# Side-chain replacements in a minibinder against a bacterial phosphohistidine phosphatase

The target is a bacterial phosphohistidine phosphatase, an enzyme that removes phosphate from modified histidine residues. The site addressed here combines a polar pocket, a neighboring nonpolar surface and a charged loop.

Target sequence: MKKLFIVRHTTKQREVPNEYDYDTELTKEGIEKATQMAQKLALENHQIDLIVASPAVRTRHTAEIFAKELEYNKTIMLNEVLYMAFVNELIETITYTYDSVDSMLIVGHNPSLTALAVTLLGFKEKFEEGAIMQIDFNCDSWIDIDKNNAKLISYTIPK

Starting 76-residue binder: RRNFHGTPAEIKRDSLQLYNMLRIIDRAGLLDAEEKANFDEAKKLYPIMEASDDLSPEAREFLALVFRVAAHLHSR

Predicted structure:
Amino acid sequence: MKKLFIVRHTTKQREVPNEYDYDTELTKEGIEKATQMAQKLALENHQIDLIVASPAVRTRHTAEIFAKELEYNKTIMLNEVLYMAFVNELIETITYTYDSVDSMLIVGHNPSLTALAVTLLGFKEKFEEGAIMQIDFNCDSWIDIDKNNAKLISYTIPK
Amino acid sequence: RRNFHGTPAEIKRDSLQLYNMLRIIDRAGLLDAEEKANFDEAKKLYPIMEASDDLSPEAREFLALVFRVAAHLHSR
Repeated sequence: MKKLFIVRHTTKQREVPNEYDYDTELTKEGIEKATQMAQKLALENHQIDLIVASPAVRTRHTAEIFAKELEYNKTIMLNEVLYMAFVNELIETITYTYDSVDSMLIVGHNPSLTALAVTLLGFKEKFEEGAIMQIDFNCDSWIDIDKNNAKLISYTIPK
Repeated sequence: RRNFHGTPAEIKRDSLQLYNMLRIIDRAGLLDAEEKANFDEAKKLYPIMEASDDLSPEAREFLALVFRVAAHLHSR
């Protein structure tokens, strides 16, 4: 059994023309939402073995909030590929995760998160800001994940 | 990373991969009205873009359309 938690960063500052999207920060509201969602996940008592995040400021900050609330004391793995990933690159990142990891959490961006959910689950909604999706895979290795062994456990949107 | 720079062939490859990801979302019915309109225009240009490594006006229009859809999805 492998467990994947997918998180989309929360509310970001409104960009101005020519501002670097990579450096856009979470709003105060975004920080509060991420904290509430991370606390909600923490109540489920999951053991998260690995957190991987896009290195954009907002996704890194979201990942740090989740790490704190989950009492995750390991390094957050920053992976440049997750910034504006194509869906195949996102799947590749997940499938090449070491099998000593049983539960992983990724923090990323649309449209790749929506495309990932559609690909693995036939999901019928766009992936919302700050949402948490849990997918369990009925397999023993990340290399074997696919639509046939994926099961949606929960999809929680911040309120 | 993905700022669509490089040779025309590299730009073509990346824009087609972006298009294919958007097609997954389109087939799921998850584009809004503006995104769908822009994606449908890109779909008309896809055969021209696929057939040529040249950055013709049609290829540049395809790139602009797919990027616009992706950026809109990225922000919402």

Target Arg8, His9, Lys12, Asp21 and Arg58 lie around the pocket, which faces binder helix 3. Helix 1 runs along target Phe86, Val87 and the helical stretch from Pro111 to Val118, beside the loop carrying target Lys124, Glu125 and Lys126.

All structures and binding effects are model predictions, and experiments might show otherwise. Each trial is compared with the working design, the best variant up to that point.

## Helix 3 and the adjoining face of helix 1

Trial 1 makes the replacement Ala70Val in helix 3, where alanine only grazes target Pro111. Predicted binding is essentially unaffected, and alanine stays. Valine rests against that proline, but binder Ile25 loses target Thr114, so the two changes may cancel.

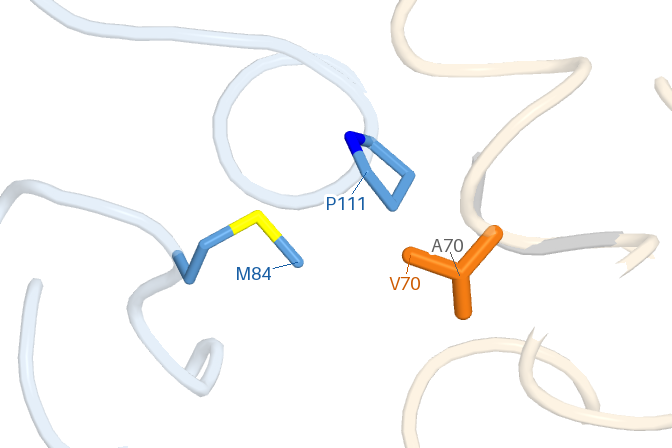
Ala70Val near target Met84 and Pro111, with the old side chain gray, the new one orange and target residues blue. Throughout, dashed lines are the polar contacts of just the one model drawn; the text counts only contacts that most of the models share.

Trial 2 combines Arg1Glu/Leu30Tyr/Ala70Ser/Leu73Val. Leu30 lies against target Lys124 and Glu125 and Leu73 against target Pro111, while the other two make marginal contact. With these in place, predicted binding falls sharply. No reliable bound arrangement emerges, so contacts cannot identify the cause.

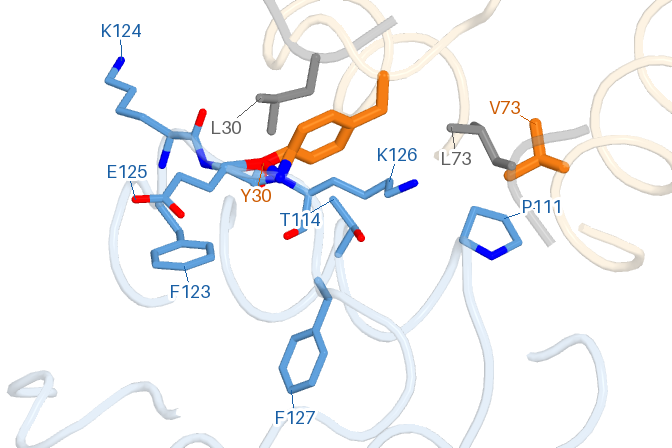
Leu30Tyr and Leu73Val near target Pro111, Thr114 and the Phe123 to Phe127 segment.

Trial 3 models Gln17Lys/Ala28Leu/Leu73Glu/Arg76Leu, at residues touching target Phe86, Val118, Pro111 and Lys126, respectively. The set appears to impair modeled binding severely. Glu73 forms a salt bridge with target Lys126, but the binder shifts, and its Ile24 and Ile25 both leave target Ala115. The added charge pairing probably cannot offset the disturbed packing.

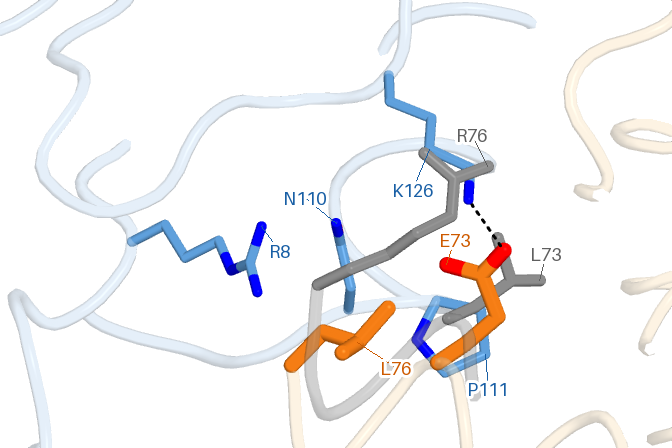
Arg76Leu and Leu73Glu with target Arg8, Asn110, Pro111 and Lys126.

Trial 4 introduces Leu18Tyr/Ile25Ala/Phe67Met/Ser75Glu. Leu18 meets target Phe86, Ile25 covers target Pro111, Thr114 and Ala115, and the others have little or no contact. Computed binding suffers greatly, and the binder cannot be placed with confidence. Lost bulk at position 25 is a plausible contributor, though it is not isolated here.

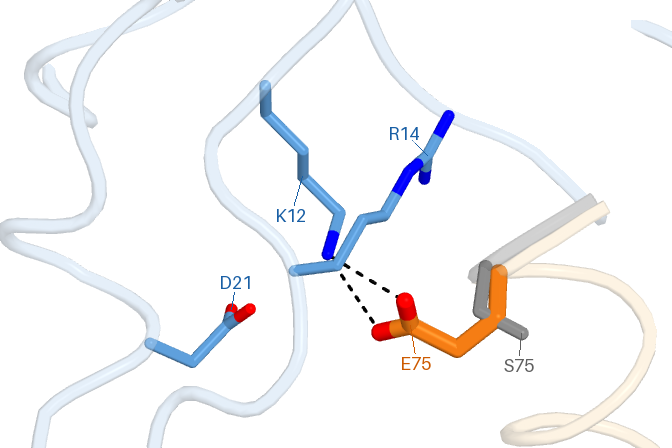
Ser75Glu near target Lys12, Arg14 and Asp21.

Trial 5 tests His74Glu. The histidine hydrogen-bonds to target Asp21, Arg58 and the Asn110 backbone and leans on target His109. With glutamate in place, predicted binding rises, and this becomes the working design. Glu74 forms salt bridges with target Lys12 and Arg58 and a hydrogen bond to target His9. A carboxylate likely suits this basic pocket well enough to outweigh repulsion from target Asp21.

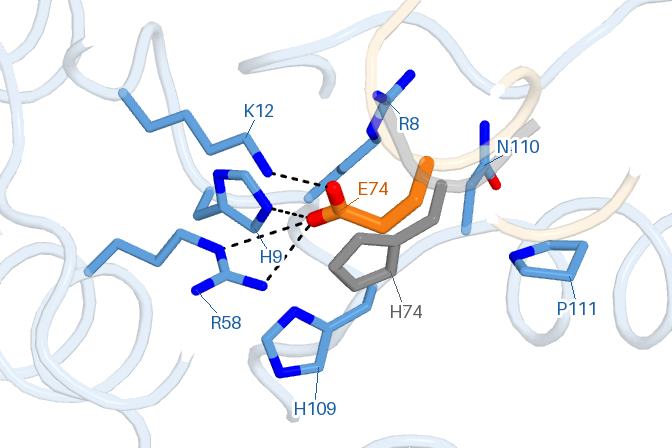
His74Glu among target Arg8, His9, Lys12, Arg58 and Asn110.

Trial 6 models Arg76Lys at the binder's C terminus, where arginine contacts target Lys126 despite their like charges and bonds through its backbone to target Arg8. Predicted binding appears unchanged, so arginine stays. Lysine keeps only the bond to Arg8, while binder Glu35 and Leu73 take up target Lys126, perhaps compensating.

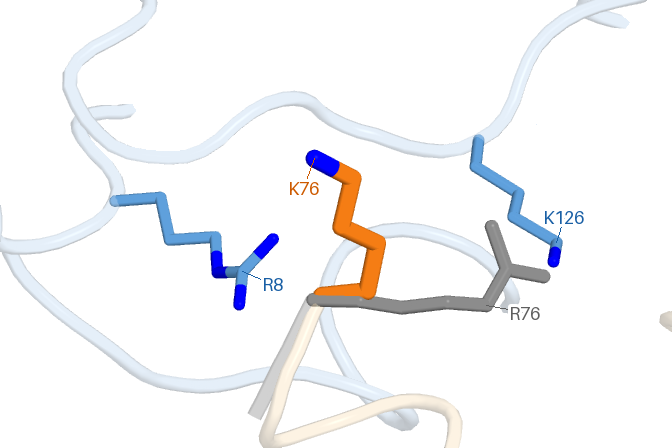
Arg76Lys with target Arg8 and Lys126.

## Helix 1 and its flanking loops

Trial 7 pairs Leu18Ala/Ile25Ala. Leu18 now only brushes target Phe86, whereas Ile25 still spans target Pro111, Thr114 and Ala115. Predicted binding suffers heavily, with no dependable complex to inspect. Shortening the more engaged Ile25 is the likelier cause, although Leu18 may also support the binder's fold.

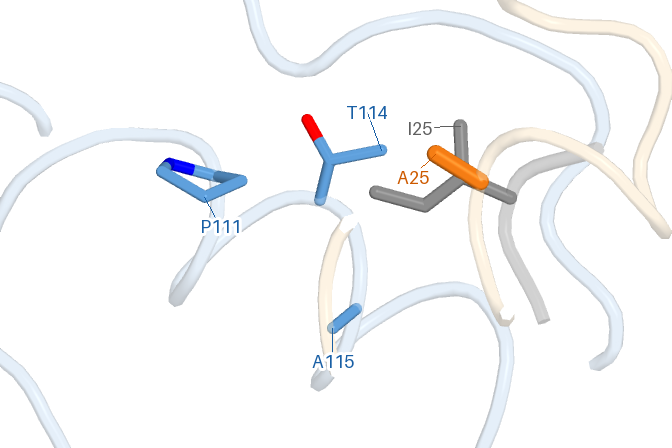
Ile25Ala facing target Pro111, Thr114 and Ala115.

Trial 8 alters two loops with Phe4Ile/Leu30Tyr. Phe4 rests on target Met84 and Phe86, and Leu30 on target Lys124 and Glu125. With both replacements in place, computed binding falls steeply. Ile4 holds no steady contact, while Tyr30 adds packing and hydrogen bonds to the target backbone from Phe123 to Glu125. Losing the aromatic contact or accommodating the larger tyrosine could be responsible, and extra contacts evidently guarantee no gain.

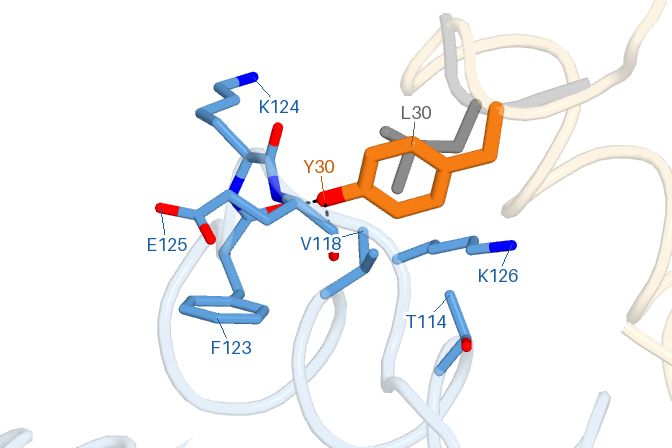
Leu30Tyr with target Thr114, Val118 and Phe123 through Lys126.

Trial 9 models Arg2Phe/Leu18Asn/Met21Phe/Ile24Leu. Arg2 pairs with target Glu89, Leu18 skims target Phe86, and Ile24 meets target Ala115 and Val118. Met21 nestles among target Phe86, Val87, Pro111, Ser112 and Ala115. The combination appears to impair predicted binding greatly, and no trustworthy placement results. A rigid ring may fit poorly in the methionine's space, but the four effects cannot be separated.

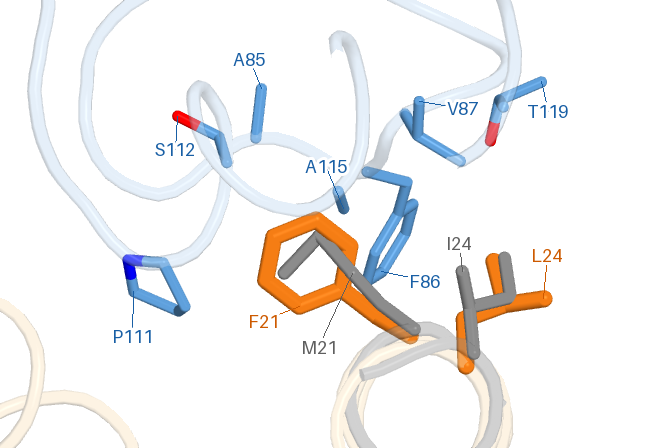
Met21Phe and Ile24Leu near target Phe86, Val87, Pro111 and Ala115.

Trial 10 applies Gln17Met/Met21Thr/Ile25Leu/Glu74Gln, changing a contact with target Phe86, two residues against target Pro111 and Ala115, and the pocket carboxylate. Modeled binding suffers. Met17 and Leu25 preserve the earlier contacts, but Thr21 reaches only target Val87, and neutral Gln74 loses both salt bridges. Either loss could explain the decline.

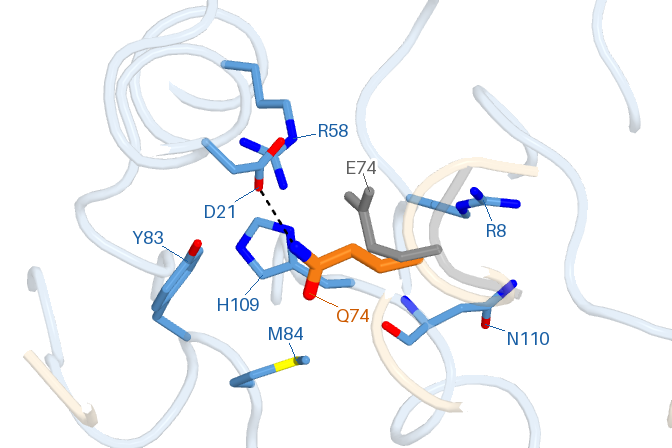
Glu74Gln among target Arg8, Asp21, Arg58 and His109.

Trial 11 makes Ile25Ser alone, over target Pro111, Thr114 and Ala115. With serine in place, predicted binding falls sharply. Only a glancing contact with Thr114 remains on that patch, suggesting that a small polar side chain cannot supply the nonpolar cover it needs.

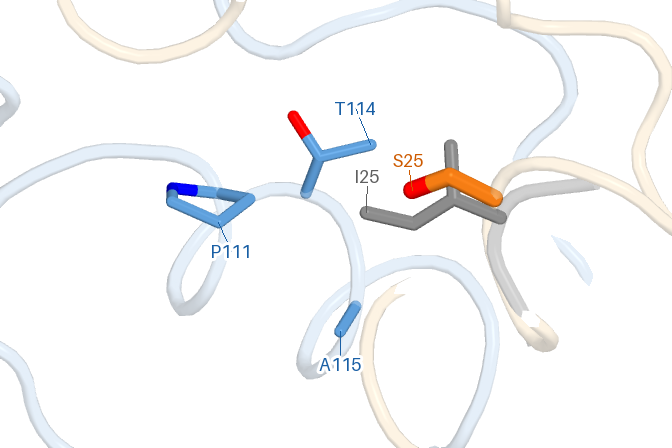
Ile25Ser beside target Pro111, Thr114 and Ala115.

## The N-terminal loop and the surface around target Phe86

Trial 12 models Arg2Phe/Gln17His. Both original residues touch target Phe86, and Arg2 also bonds to target Glu89 and the Met84 backbone. The pair appears to enhance predicted binding and is carried forward. Phe2 settles against target Met84, Phe86 and Pro111, His17 keeps its predecessor's contact, and binder Arg1 takes over the salt bridge to Glu89. Burial of nonpolar surface is a possible reason, though either replacement could contribute.

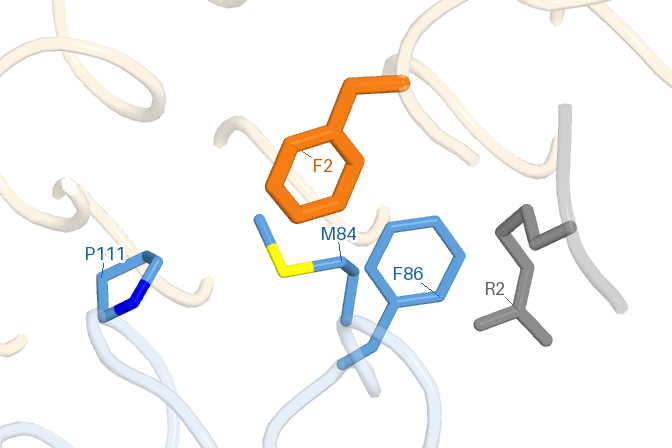
Arg2Phe with target Met84, Phe86 and Pro111, the earlier binder overlaid on the new pose.

Trial 13 makes the reversal Phe2Arg, removing the ring from those three target residues while retaining His17. Computed binding suffers, so Phe2 stays. Arginine recovers its salt bridge and its hydrogen bond to the target backbone, but does not reach target Pro111. This single change supports the inference that aromatic packing is worth more here than those polar bonds.

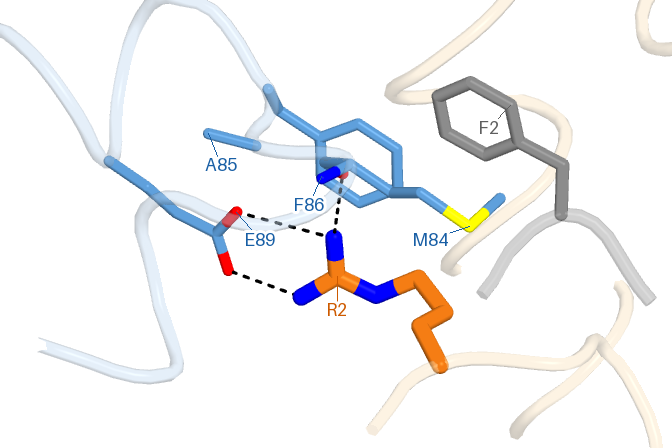
Phe2Arg with target Met84, Phe86 and Glu89, the earlier binder overlaid on the new pose.

Trial 14 tests Met21Ile, where methionine links target Phe86 and Val87 with target Pro111, Ser112 and Ala115. With isoleucine in place, predicted binding falls steeply. Ile21 touches target Ala85, Phe86 and Pro111 but misses the other three. Both side chains are hydrophobic, so methionine's length and unbranched flexibility probably make the difference.

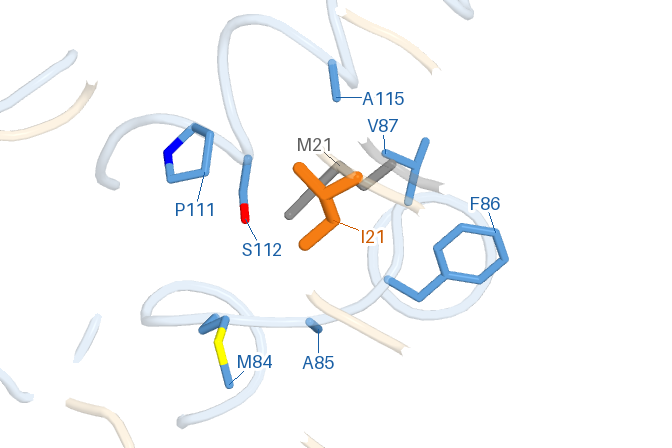
Met21Ile among target Ala85, Phe86, Val87, Pro111, Ser112 and Ala115.

Trial 15 models Arg1Pro/His17Gln/Leu31Phe/Phe67Leu. Arg1 contacts target Tyr83, Met84, Phe86 and Glu89, His17 touches target Phe86, and the other two scarcely engage. The set appears to enhance modeled binding and becomes the working design. Pro1 lies against target Asn18 and Asp21, and binder Phe2 gains target Ala85. Gln17 keeps the Phe86 contact, while Phe31 and Leu67 remain peripheral. A better-seated N terminus may help, but helix 1 also loses contacts, and no single replacement can be credited.

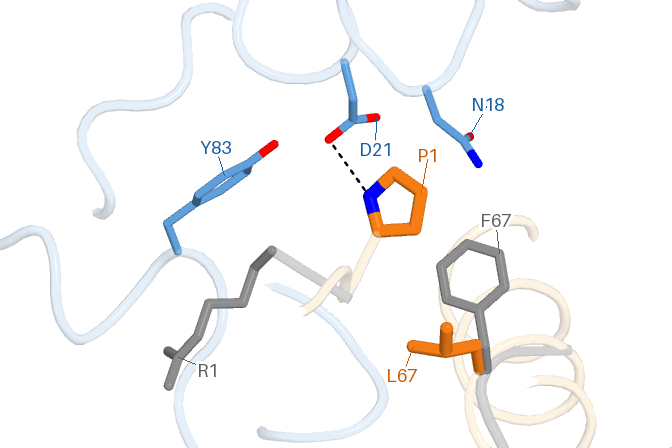
Arg1Pro and Phe67Leu near target Asn18, Asp21 and Tyr83, the earlier binder overlaid on the new pose.

## The polar pocket and the patch around target Pro111

Trial 16 combines Pro1Asn/Asn3Glu/Glu74Leu/Arg76Asp. Pro1 touches target Asn18 and Asp21, Glu74 pairs with target Lys12 and Arg58, and the others make faint contact. Predicted binding suffers greatly. Leu74 sits against target Asp21, Tyr83, Met84 and His109 but cannot form salt bridges, and binder Phe2 loses most of its packing. Disruption at both sites likely contributes.

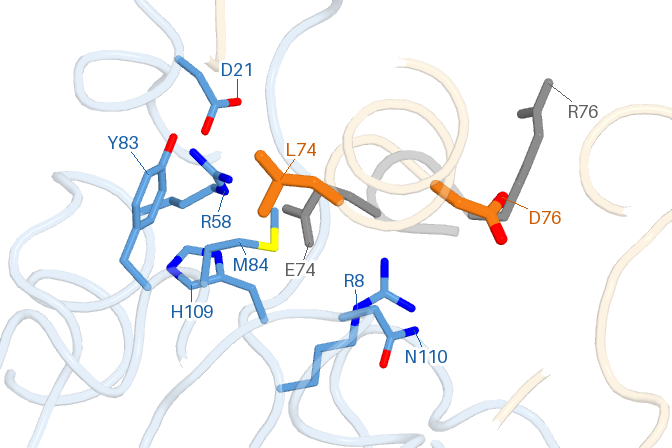
Glu74Leu and Arg76Asp with target Arg8, Asp21, Arg58, Tyr83 and His109.

Trial 17 makes Ile25Gln, replacing the isoleucine on target Pro111, Thr114 and Ala115. With glutamine in place, computed binding falls sharply. Gln25 hydrogen-bonds to the proline's backbone and keeps the threonine, but loses the alanine. The new bond probably fails to repay the cost of burying a polar amide.

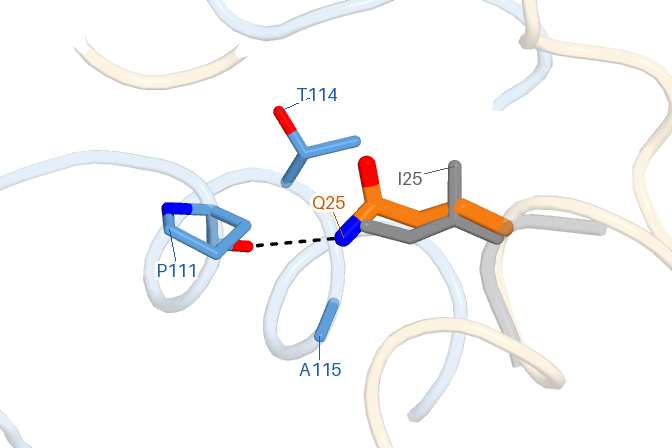
Ile25Gln against target Pro111, Thr114 and Ala115.

Trial 18 models Phe2Arg/Gln17Met/Ile24Val/Lys43Glu. Phe2 covers target Met84 through Phe86 and Pro111, Gln17 and Ile24 touch target Phe86 and Val118, respectively, and Lys43 in helix 2 has no steady partner. The set appears to impair predicted binding. Met17 and Val24 retain those contacts, whereas Arg2 keeps only target Phe86 and pairs with target Glu89. Loss of the ring is a likely cause, consistent with trial 13.

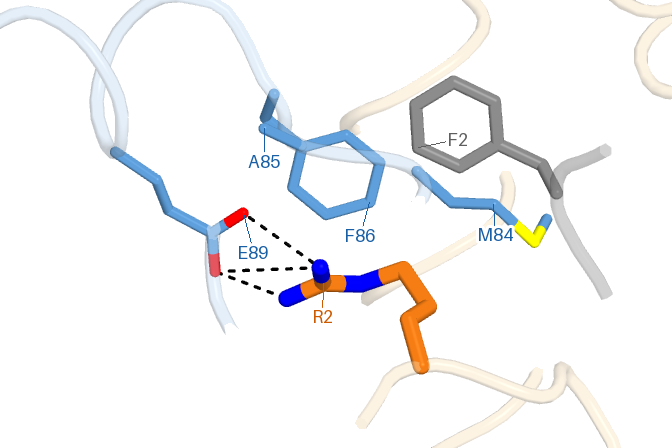
Phe2Arg beside target Met84, Ala85, Phe86 and Glu89.

Trial 19 introduces Asp14Thr/Leu22Gln/Ile25Phe/Ala70Ser. Asp14 grazes target Phe86, and the other three all contact target Pro111. Modeled binding suffers severely. Phe25 retains the isoleucine's partners, but Gln22 and Ser70 largely release the proline, and binder Phe4 loses target Phe86. More polar surroundings for the proline, or crowding by the new ring, could account for the result.

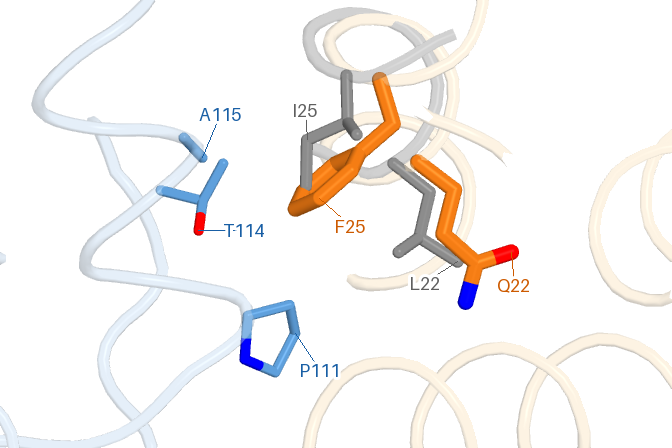
Ile25Phe and Leu22Gln near target Pro111, Thr114 and Ala115.

## What the target asks of a binder

The best design is that of trial 15, which differs from the start by Arg1Pro/Arg2Phe/Leu31Phe/Phe67Leu/His74Glu. Its predicted binding is far better than that of the starting design, and its interface is modeled with confidence.

Final binder sequence: PFNFHGTPAEIKRDSLQLYNMLRIIDRAGLFDAEEKANFDEAKKLYPIMEASDDLSPEAREFLALVLRVAAHLESR

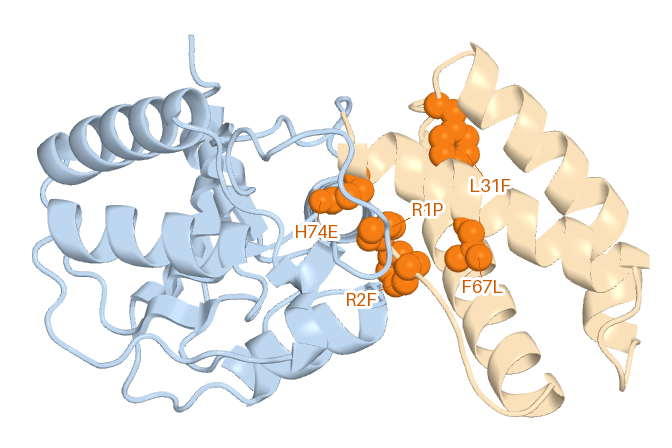
The final complex, with the target pale blue, the binder pale orange and side chains that differ from the start as orange spheres.

The predictions favor a binder that joins one acidic anchor to a closely fitted nonpolar face. Glutamate at position 74 pairs with target Lys12 and Arg58, and phenylalanine at position 2 covers target Met84 through Phe86. On helix 1, flexible methionine at 21 reaches from target Phe86 to Ala115, and isoleucine at 25 covers target Pro111, Thr114 and Ala115. Single replacements support all four preferences. Evidence for retaining binder Pro1, Phe4, Leu22, Leu30 and Leu73 is weaker because it comes from combined changes, while position 70 tolerates valine and position 76 lysine.

The predictions disfavor small or polar residues at 25, isoleucine's branching at 21 and arginine at 2, and variants without the charge at 74 also fare worse. On the nonpolar surface of this target, they favor keeping well-fitted packing over exchanging it for a hydrogen bond or salt bridge.